# A nanobody on the loops of a leucine-rich repeat protein

The surface this binder covers is made almost entirely of loops. It mixes aromatic rings and a methionine with negatively charged aspartates, and includes a serine- and glycine-rich stretch whose backbone is available for hydrogen bonding. It belongs to a leucine-rich repeat domain-containing protein from Bacteroidaceae, and the binder is a nanobody of 112 residues.

Target sequence: MKNSKENNNRMNTSIDLSRSETELCSNAFYGNKTVEKVILPDYADTVPANLFKGCINLKEVTLPMDPDIGEAAFEGCKSLTDIHISFYVGSIATNAFRGCRENIRFHADSSGINPKTLKQHIEKELGHSIELYDISGNLVVSTD

Starting nanobody: EVQLVESGGGLVQAGGSLRLSCVASGIIIDTNVTAWYRQPPGNERDWVATIFRSKTYYADSVKGRFTVSRDNAKNTLYLQMNSLEPEDTATYYCWDYDRRIWGQGTLVTVSS

Modelled complex:
């Protein structure tokens, strides 16, 4: 049971790990040139260091519920355009998105926290503004 | 069947305290994202507080005054509300992320 979803993952462009009970393996997608869309396990505590390093065709990722995002986790994901935040995000390593596009769209899929609170937190961790969209596709406005 | 049932609401004077309970049945809430929302009279439902595993998250308006907690043995979410103010008057709802369900609500009225 533990290995059934990992078989042939190198051949799939869209991979759904949301129900995986296996801890997220470091480097599981390192240098993977095939994957375009990944849904990470809901309850993983981290997006490990280097997880998607060099995934040049990765376009879309759904994060765990409240992960810390590790060093170089998305380094070199030059096609990455959309990140779905299931609930919250903890820390984000400074170089987590090195080599990514500057205009990544963030999407808040949860109503379990105020989206403005989430946006402010992510901007603090990244050190720059972001575009965050709510589940209806509306841009979240950060007004005090 | 899955239900969330809130209780503990009532009338309290400003500066007072109240403890709300949300008993879950048909679902186990011990690791879920489970939240309190409130709907003041004539207004939209606003987020109050959330618990996920051992972490808690609070709206700025209640931080330091409200505490969310969970008793896993009773499958129950709590909201301890201290230093209540008239603007805390609302119907308080329990919400579960996994099933996307609301409780029926419990009314809290804070008088001056």
């Amino acid at each position: 049971m533990k290995n059934s979803k990992e078989n042939n993952n190198r051949m799939n462009t869209s991979i759904d790990l949301s129900r995986s009970e296996t801890e997220l393996c470091s480097n599981a997608f390192y240098g993977n040139k095939t994957v375009e869309k990944v849904i990470l396990p809901d309850y993983a505590d981290t997006v490990p260091a280097n997880l998607f390093k060099g995934c040049i065709n990765l376009k879309e990722v759904t994060l765990p519920m409240d992960p810390d995002i590790g060093e170089a986790a998305f380094e070199g994901c030059k096609s990455l355009t959309d990140i779905h935040i299931s609930f919250y995000v903890g820390s984000i390593a400074t170089n987590a998105f090195r080599g990514c596009r500057e205009n990544i769209r963030f999407h808040a899929d949860s109503s379990g926290i105020n989206p403005k609170t989430l946006k402010q937190h992510i901007e603090k961790e990244l050190g720059h503004s972001i575009e965050l969209y709510d589940i209806s596709g509306n841009l979240v406005v950060s007004t005090d | 069947e899955v239900q969330l049932v809130e209780s503990g609401g009532g009338l309290v004077q400003a500066g007072g305290s109240l403890r709300l309970s949300c008993v879950a049945s048909g679902i186990i809430i011990d690791t879920n994202v489970t939240a309190w929302y409130r709907q003041p009279p004539g207004n939209e439902r606003d987020w109050v507080a959330t618990i996920f595993r051992s972490k808690t998250y609070y709206a700025d308006s209640v931080k330091g005054r409200f505490t969310v907690s969970r008793d896993n043995a009773k499958n129950t979410l709590y909201l301890q509300m201290n230093s209540l103010e008239p603007e805390d008057t609302a119907t308080y709802y329990c919400w579960d992320y996994d099933r996307r369900i609301w409780g029926q609500g419990t009314l809290v009225t804070v008088s001056s």

Numbering is sequential along each chain, not by an antibody scheme. All structures and binding outcomes here are computed, and none has been tested by experiment. Each round makes replacements in the binder, and the variant is compared with the best design so far.

## The binder's loops around the target's F87 and Y43

Round 1 makes Y57V+W95G. In CDR2, Y57 hydrogen-bonds to the target's D66 and lies against its F87, Y88 and I113, while W95 in CDR3 covers target S111 and G112. With these replacements, predicted affinity falls. The binder shifts: V57 keeps some packing but cannot form the hydrogen bond, and G95 makes no lasting contact. Removing two large rings probably leaves the interface underfilled.

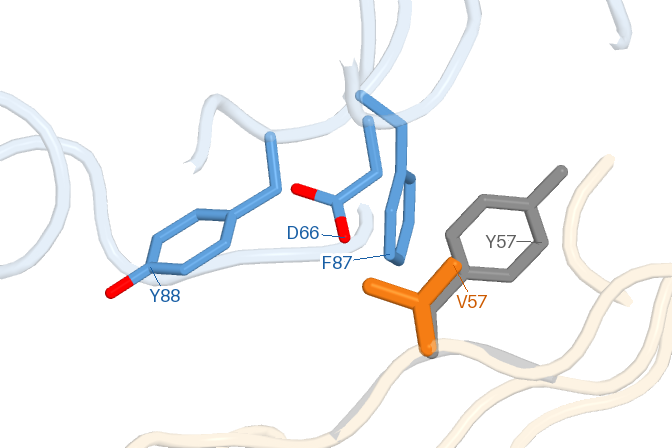
Y57V near target D66, F87 and Y88, with the old binder laid onto the new pose; in close-ups the old side chain is gray, the new one orange and target residues blue. In every panel, a dashed line is a polar contact in that particular model; only those that persist from model to model count as bonds in the text.

Round 2 makes N32Y+R53K+R100M. N32 only grazes the target's Y43, and R100 its D109. R53 rests on target Y43, hydrogen-bonds to its backbone and forms a salt bridge with target D45. The variant is predicted to be a much worse binder. It cannot be placed reliably on the target, so contacts cannot tell us which replacement is responsible.

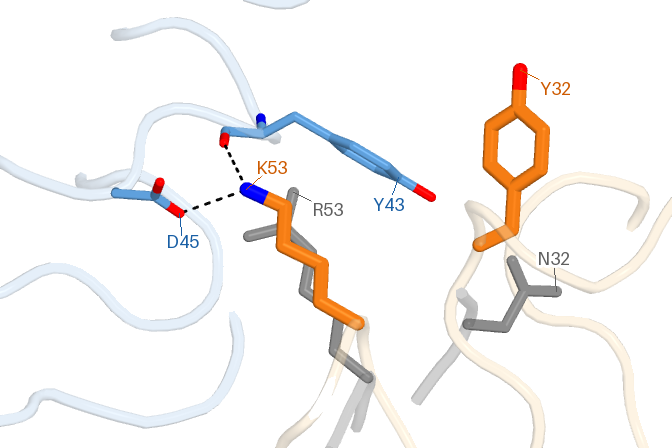
R53K and N32Y with target Y43 and D45.

Round 3 makes T50Y+Y97G+D98H. T50 touches the target's F87 and hydrogen-bonds to its G112 backbone. Y97 lies against target M65 and S110 and bonds to the S86 backbone, while D98 hardly reaches target Y43. Predicted binding drops. In a shifted pose, Y50 meets target D66, F87, Y88 and I113, and H98 bonds to target Y43. However, G97 touches almost nothing, and both position 50 and the framework's W47 lose their bonds to target G112. The new contacts apparently do not repay these losses.

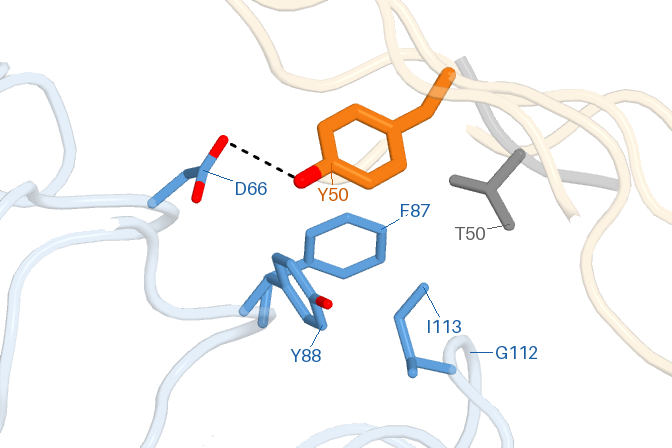
T50Y with target D66, F87, Y88, G112 and I113.

Round 4 makes A35H+F52L+D98G. F52 sits among the target's Y43, M65, D66 and F87, whereas A35 and D98 only brush target G112 and Y43, respectively. Modelled affinity falls sharply. The binder moves, H35 meets target F87, and L52 retains only target D66. Leucine may be too small to span what the flat ring covered, though the other replacements could contribute.

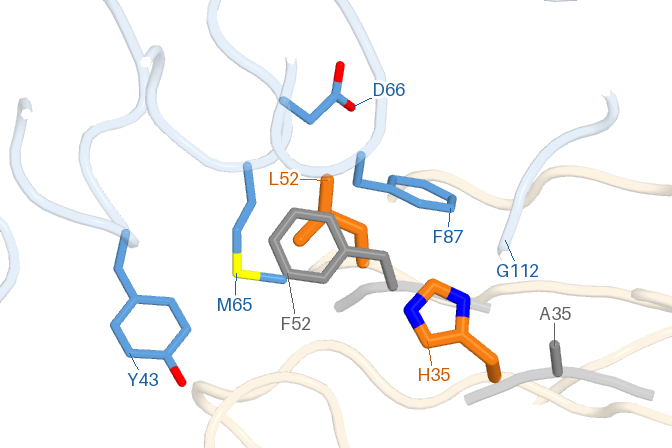
F52L and A35H with target Y43, M65, D66, F87 and G112.

Round 5 makes T31N+D98Q, at two positions that scarcely touch the target's Y43. The variant is predicted to be a better binder and becomes the best design so far. N31 remains peripheral, but Q98 hydrogen-bonds to target Y43. Glutamine reaches farther than aspartate and removes a negative charge facing an acidic surface. That is a plausible explanation, although it is not tested apart from T31N.

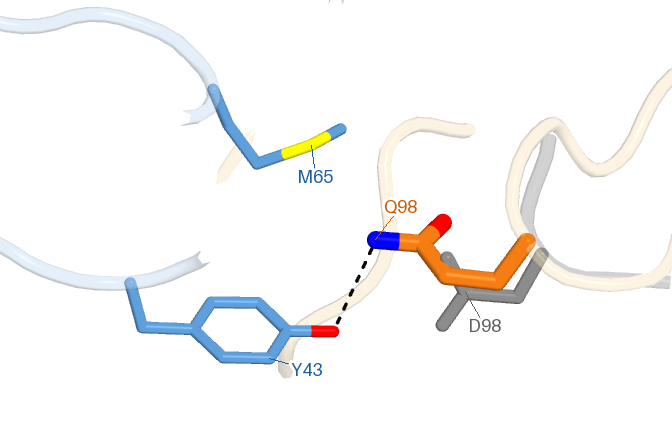
D98Q with target Y43 and M65.

## CDR2 and CDR3 across the target's aspartates

Round 6 makes N31P+Y57D+Y97K. N31 grazes the target's Y43, and Y57 joins its D66 to the patch of F87, Y88 and I113. Y97 now touches target M65 and hydrogen-bonds to D109 and the S86 backbone. Predicted binding drops steeply. The pose changes, with P31 against target Y43, D57 touching only target Y88, and K97 only target M65. An aspartate at 57 gives up the ring and may also be repelled by target D66.

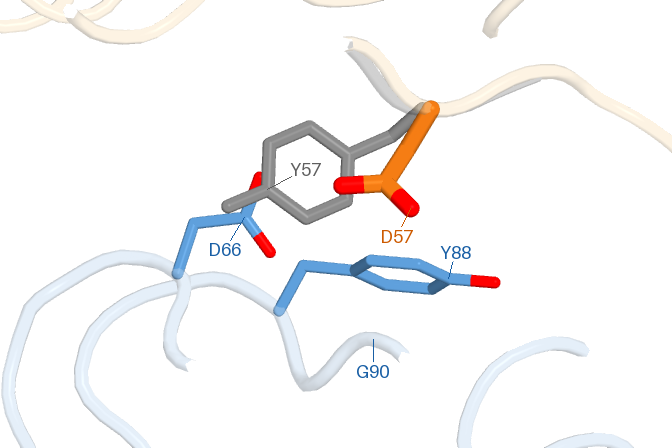
Y57D near target D66, Y88 and G90, with the old binder laid onto the new pose.

Round 7 makes F52I+R100S. F52 spans the target's Y43, M65, D66 and F87, and R100 now forms a salt bridge with target D109. The pair lowers predicted affinity greatly. No dependable pose emerges, so we can only suspect the loss of the ring, the charge or both.

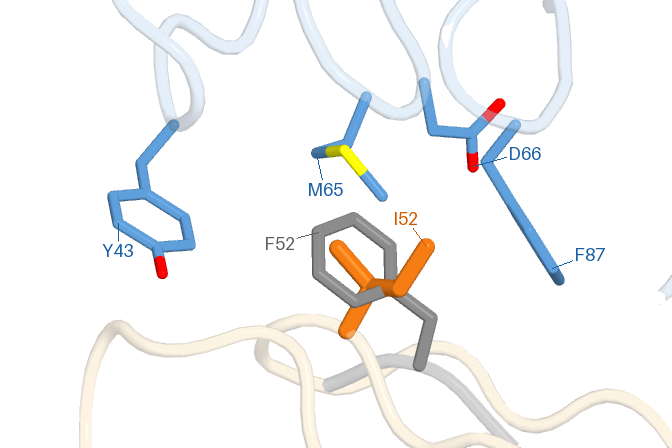
F52I with target Y43, M65, D66 and F87.

Round 8 makes F52Y+Y97K. F52 occupies that same central site, and Y97 contacts the target's M65, S86 and D109. The variant is predicted to bind better, and both replacements are carried forward. Y52 stays against target Y43, M65 and D66. K97 lies along target F87, forms a salt bridge with D109, and hydrogen-bonds to the S111 side chain and the backbones of S86, D109 and S111. The binder's R100 also gains a bond to target S111, while Q98 loses its bond to target Y43.

Lysine seems well suited here, with a hydrocarbon stem for the ring and a charged tip for a cluster of oxygens. Round 6 contained Y97K without this network, so the fit probably depends on the rest of the interface holding the pose.

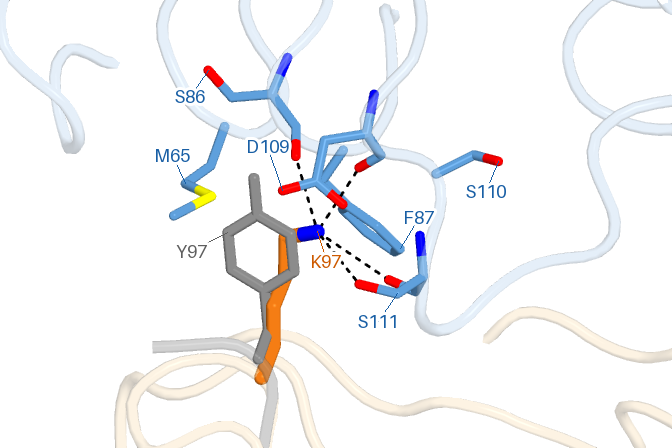
Y97K with target M65, S86, F87, D109, S110 and S111.

Round 9 makes V33H+R53S. V33 in CDR1 rests against the target's F87, and R53 engages its Y43 and D45. Given these replacements, predicted binding drops heavily, and the model finds no trustworthy placement. Serine cannot form a salt bridge, and histidine may crowd the valine's space, but neither explanation can be checked.

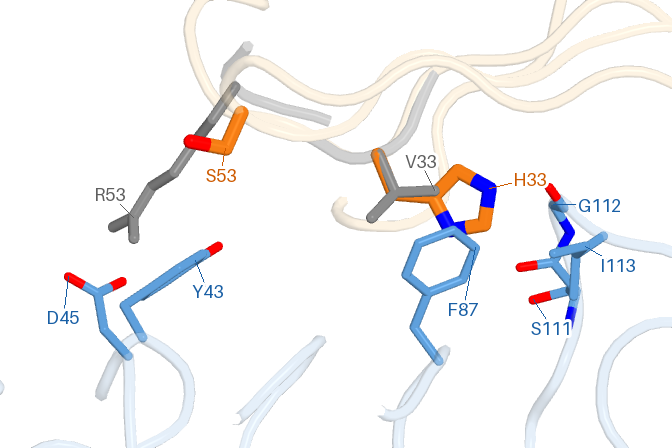
V33H and R53S near target Y43, D45, F87, S111, G112 and I113, with the variant laid onto the earlier design's pose.

Round 10 makes N32D+R53K+K97Y. N32 skims the target's Y43, R53 holds its Y43 and D45, and K97 bonds into the pocket formed by its S86, D109 and S111. Computed affinity falls a long way. K53 preserves the salt bridge and backbone bond, and D32 has no stable partner. Y97 keeps the bond to target S86 and touches M65 and S111, but loses the rest of the polar network. That loss is a likely cause, perhaps along with the negative charge added at 32.

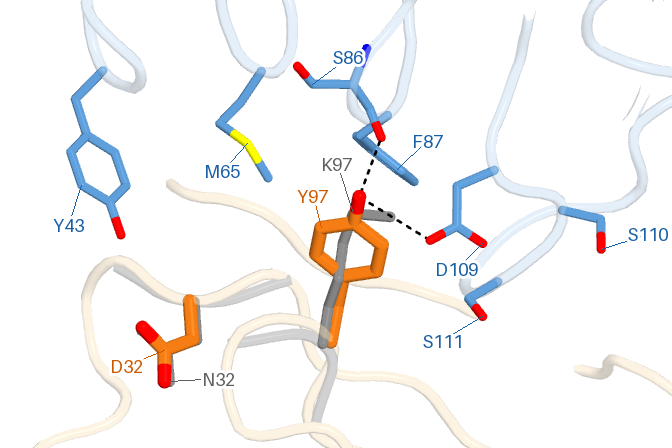
K97Y and N32D with target Y43, M65, S86, F87, D109, S110 and S111.

Round 11 makes R53N+R100K. R53 pairs with the target's D45 and contacts its Y43, while R100 pairs with its D109 and bonds to its S111. The variant is a far weaker binder in the prediction. Neither new side chain holds a contact, and K97 loses its bond to the target's D109 backbone. Asparagine is short and neutral, and lysine lacks arginine's broad hydrogen-bonding head. Keeping the charge at 100 does not keep the interaction here.

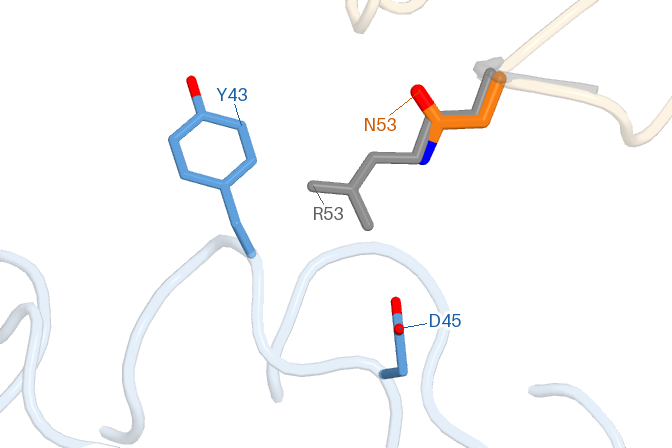
R53N with target Y43 and D45.

## Around the target's D66 and G112

Round 12 makes Y52S+K55I. Y52 covers the target's Y43, M65 and D66, and K55 forms a salt bridge with that aspartate. Predicted binding drops markedly. S52 hydrogen-bonds to target D66 and I55 meets target F87 and Y88, but the binder shifts, and framework residues Y37 and W47 lose their bonds to the target's G112 backbone. The ring and the charge may therefore help position distant parts of the interface.

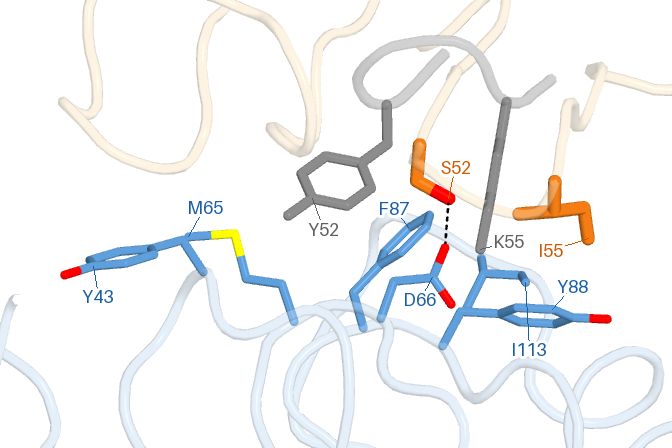
Y52S and K55I with target Y43, M65, D66, F87, Y88 and I113.

Round 13 makes K55N+R100Y, replacing the salt-bridge partners of the target's D66 and D109. Modelled affinity falls substantially. N55 still hydrogen-bonds to target D66, but Y100 hardly reaches target D109, and Y37 lets go of target G112. Neutral polar groups seem to be poor substitutes for at least one of these charges.

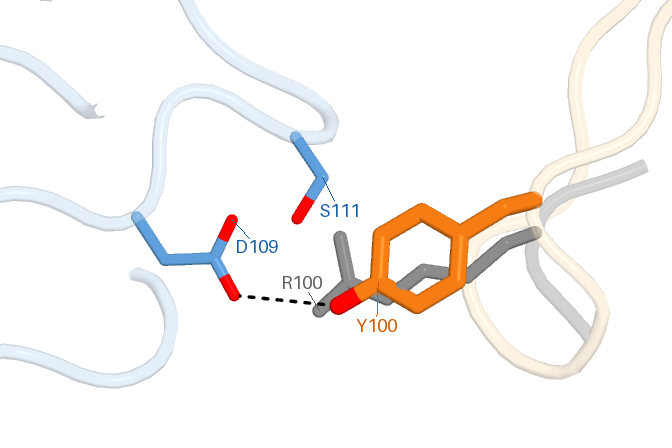
R100Y with target D109 and S111.

Round 14 makes V33T+Y52L+K97W. V33 touches the target's F87, Y52 its Y43, M65 and D66, and K97 fills the polar pocket by its D109. The variant is predicted to bind much less well. In an altered pose, T33 meets target M65, L52 loses target Y43, and W97 finds no consistent contact. Tryptophan's bulk is probably no substitute for lysine's charged tip, and leucine again covers less than a ring.

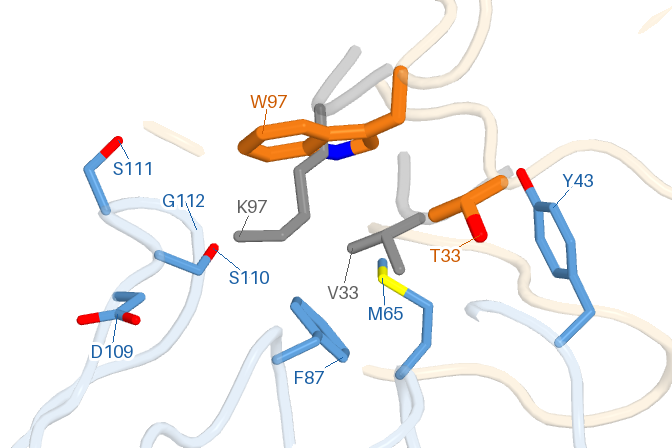
K97W and V33T with target Y43, M65, F87, D109, S110, S111 and G112.

Round 15 makes T50R+Y52L+Y57Q. T50 contacts the target's F87 and G112, while the two tyrosines cover its surface from Y43 through D66 to Y88 and I113. Predicted binding drops sharply, and the binder's position is left uncertain. Losing both rings while putting a long side chain in a small one's place could explain this, but no contacts confirm it.

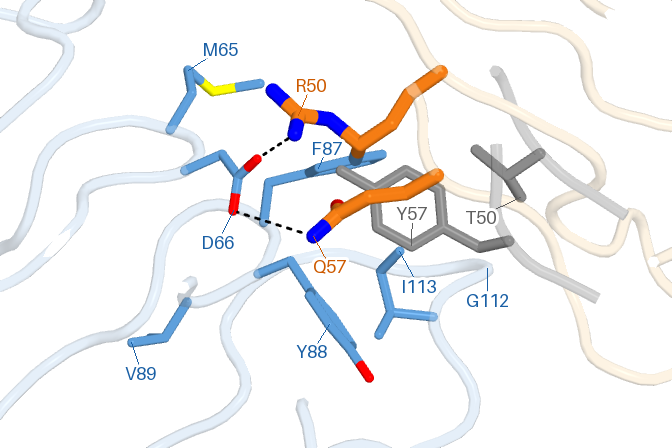
Y57Q and T50R with target M65, D66, F87, Y88, V89, G112 and I113.

Round 16 makes K55R+Y57H. Both old residues engage the target's D66, and Y57 also lies against its F87, Y88 and I113. Predicted affinity falls greatly. R55 forms salt bridges with target D66 and D68, and H57 keeps the packing but lacks the hydrogen bond. Elsewhere, Y52 loses target Y43, and K97 loses its backbone bonds to target D109 and S111. These scattered losses may outweigh the added salt bridge, so even conservative replacements can be costly.

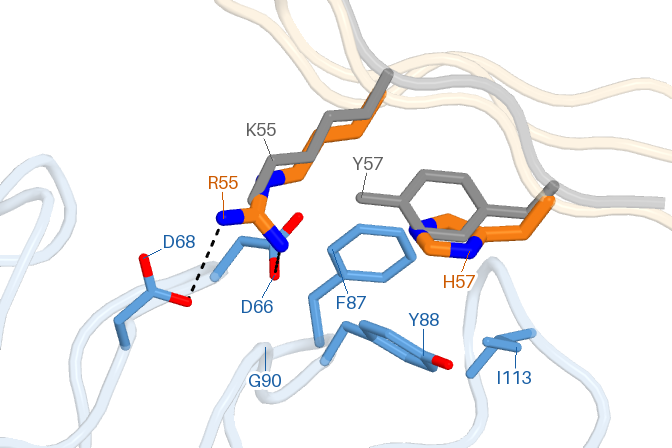
Y57H and K55R with target D66, D68, F87, Y88, G90 and I113.

Round 17 makes N32D+Y57T. N32 lies at the edge of the target's Y43, and Y57 links its D66 to the neighboring hydrophobic patch. The variant is expected to be a far worse binder. No credible pose is available to explain why, though the result fits the earlier losses whenever Y57 is replaced.

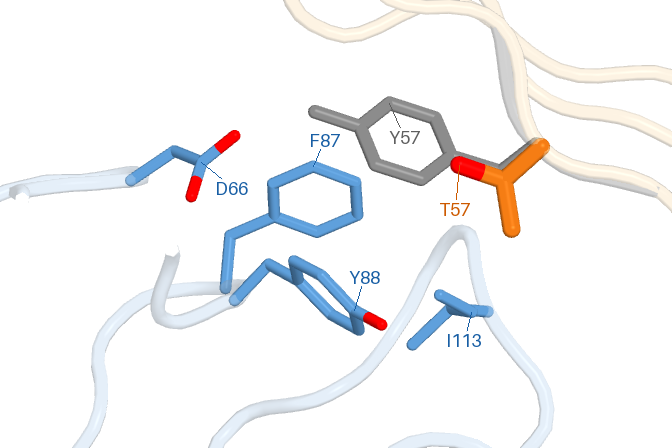
Y57T near target D66, F87, Y88 and I113, with the variant laid onto the earlier design's pose.

Round 18 makes N32H+T50S+R53K. N32 is in faint contact with the target's Y43, T50 touches its F87 and bonds to its G112 backbone, and R53 engages its Y43 and D45. Predicted binding rises, and all three replacements are kept. S50 and K53 preserve the polar contacts while giving up some packing, H32 has no regular partner, and Q98 regains its bond to target Y43. That bond may help, but the contacts do not clearly explain the gain. R53K also appeared in two weaker variants, so it cannot take the credit alone.

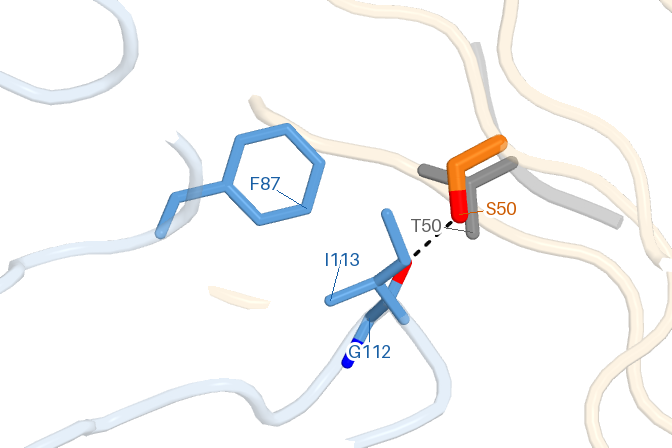
T50S with target F87, G112 and I113.

## The interface as a whole

The best design overall comes from round 18 and carries T31N+N32H+T50S+F52Y+R53K+Y97K+D98Q. It is predicted to bind far better than the starting nanobody, and its interface is modelled with confidence.

Final nanobody: EVQLVESGGGLVQAGGSLRLSCVASGIIIDNHVTAWYRQPPGNERDWVASIYKSKTYYADSVKGRFTVSRDNAKNTLYLQMNSLEPEDTATYYCWDKQRRIWGQGTLVTVSS

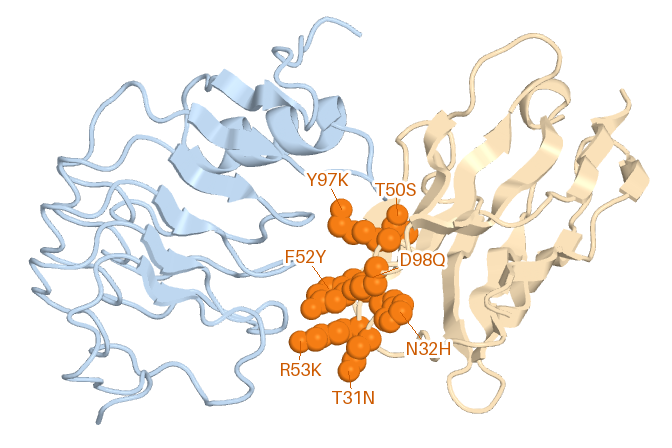
The whole final complex, with the target pale blue, the binder pale orange and side chains that differ from the start as orange spheres.

Since every round combines replacements, preferences at individual positions remain inferences. The predictions favor an aromatic ring at binder position 52, over the target's Y43, M65 and D66. They also favor tyrosine at 57, which both lies against target F87, Y88 and I113 and reaches D66 with its hydroxyl.

Around these rings they favor positive charges matched to the target's aspartates: lysine or arginine at 53 for D45, lysine at 55 for D66, and lysine at 97 with arginine at 100 for D109 and the nearby oxygens. A small hydroxyl side chain at 50 joins the binder's Y37 and W47 in holding the target's G112 backbone. The binder's W95 covers the same loop, V33 rests on target F87, and Q98 offers a neutral hydrogen bond to target Y43.

The predictions argue against losing the rings at 52 and 57, placing a bulky residue at 50, removing the positive charges, or adding aspartates near this acidic surface. They favor replacements that preserve the pose and its hydrogen bonds over those that gain local contacts while disturbing the rest of the interface.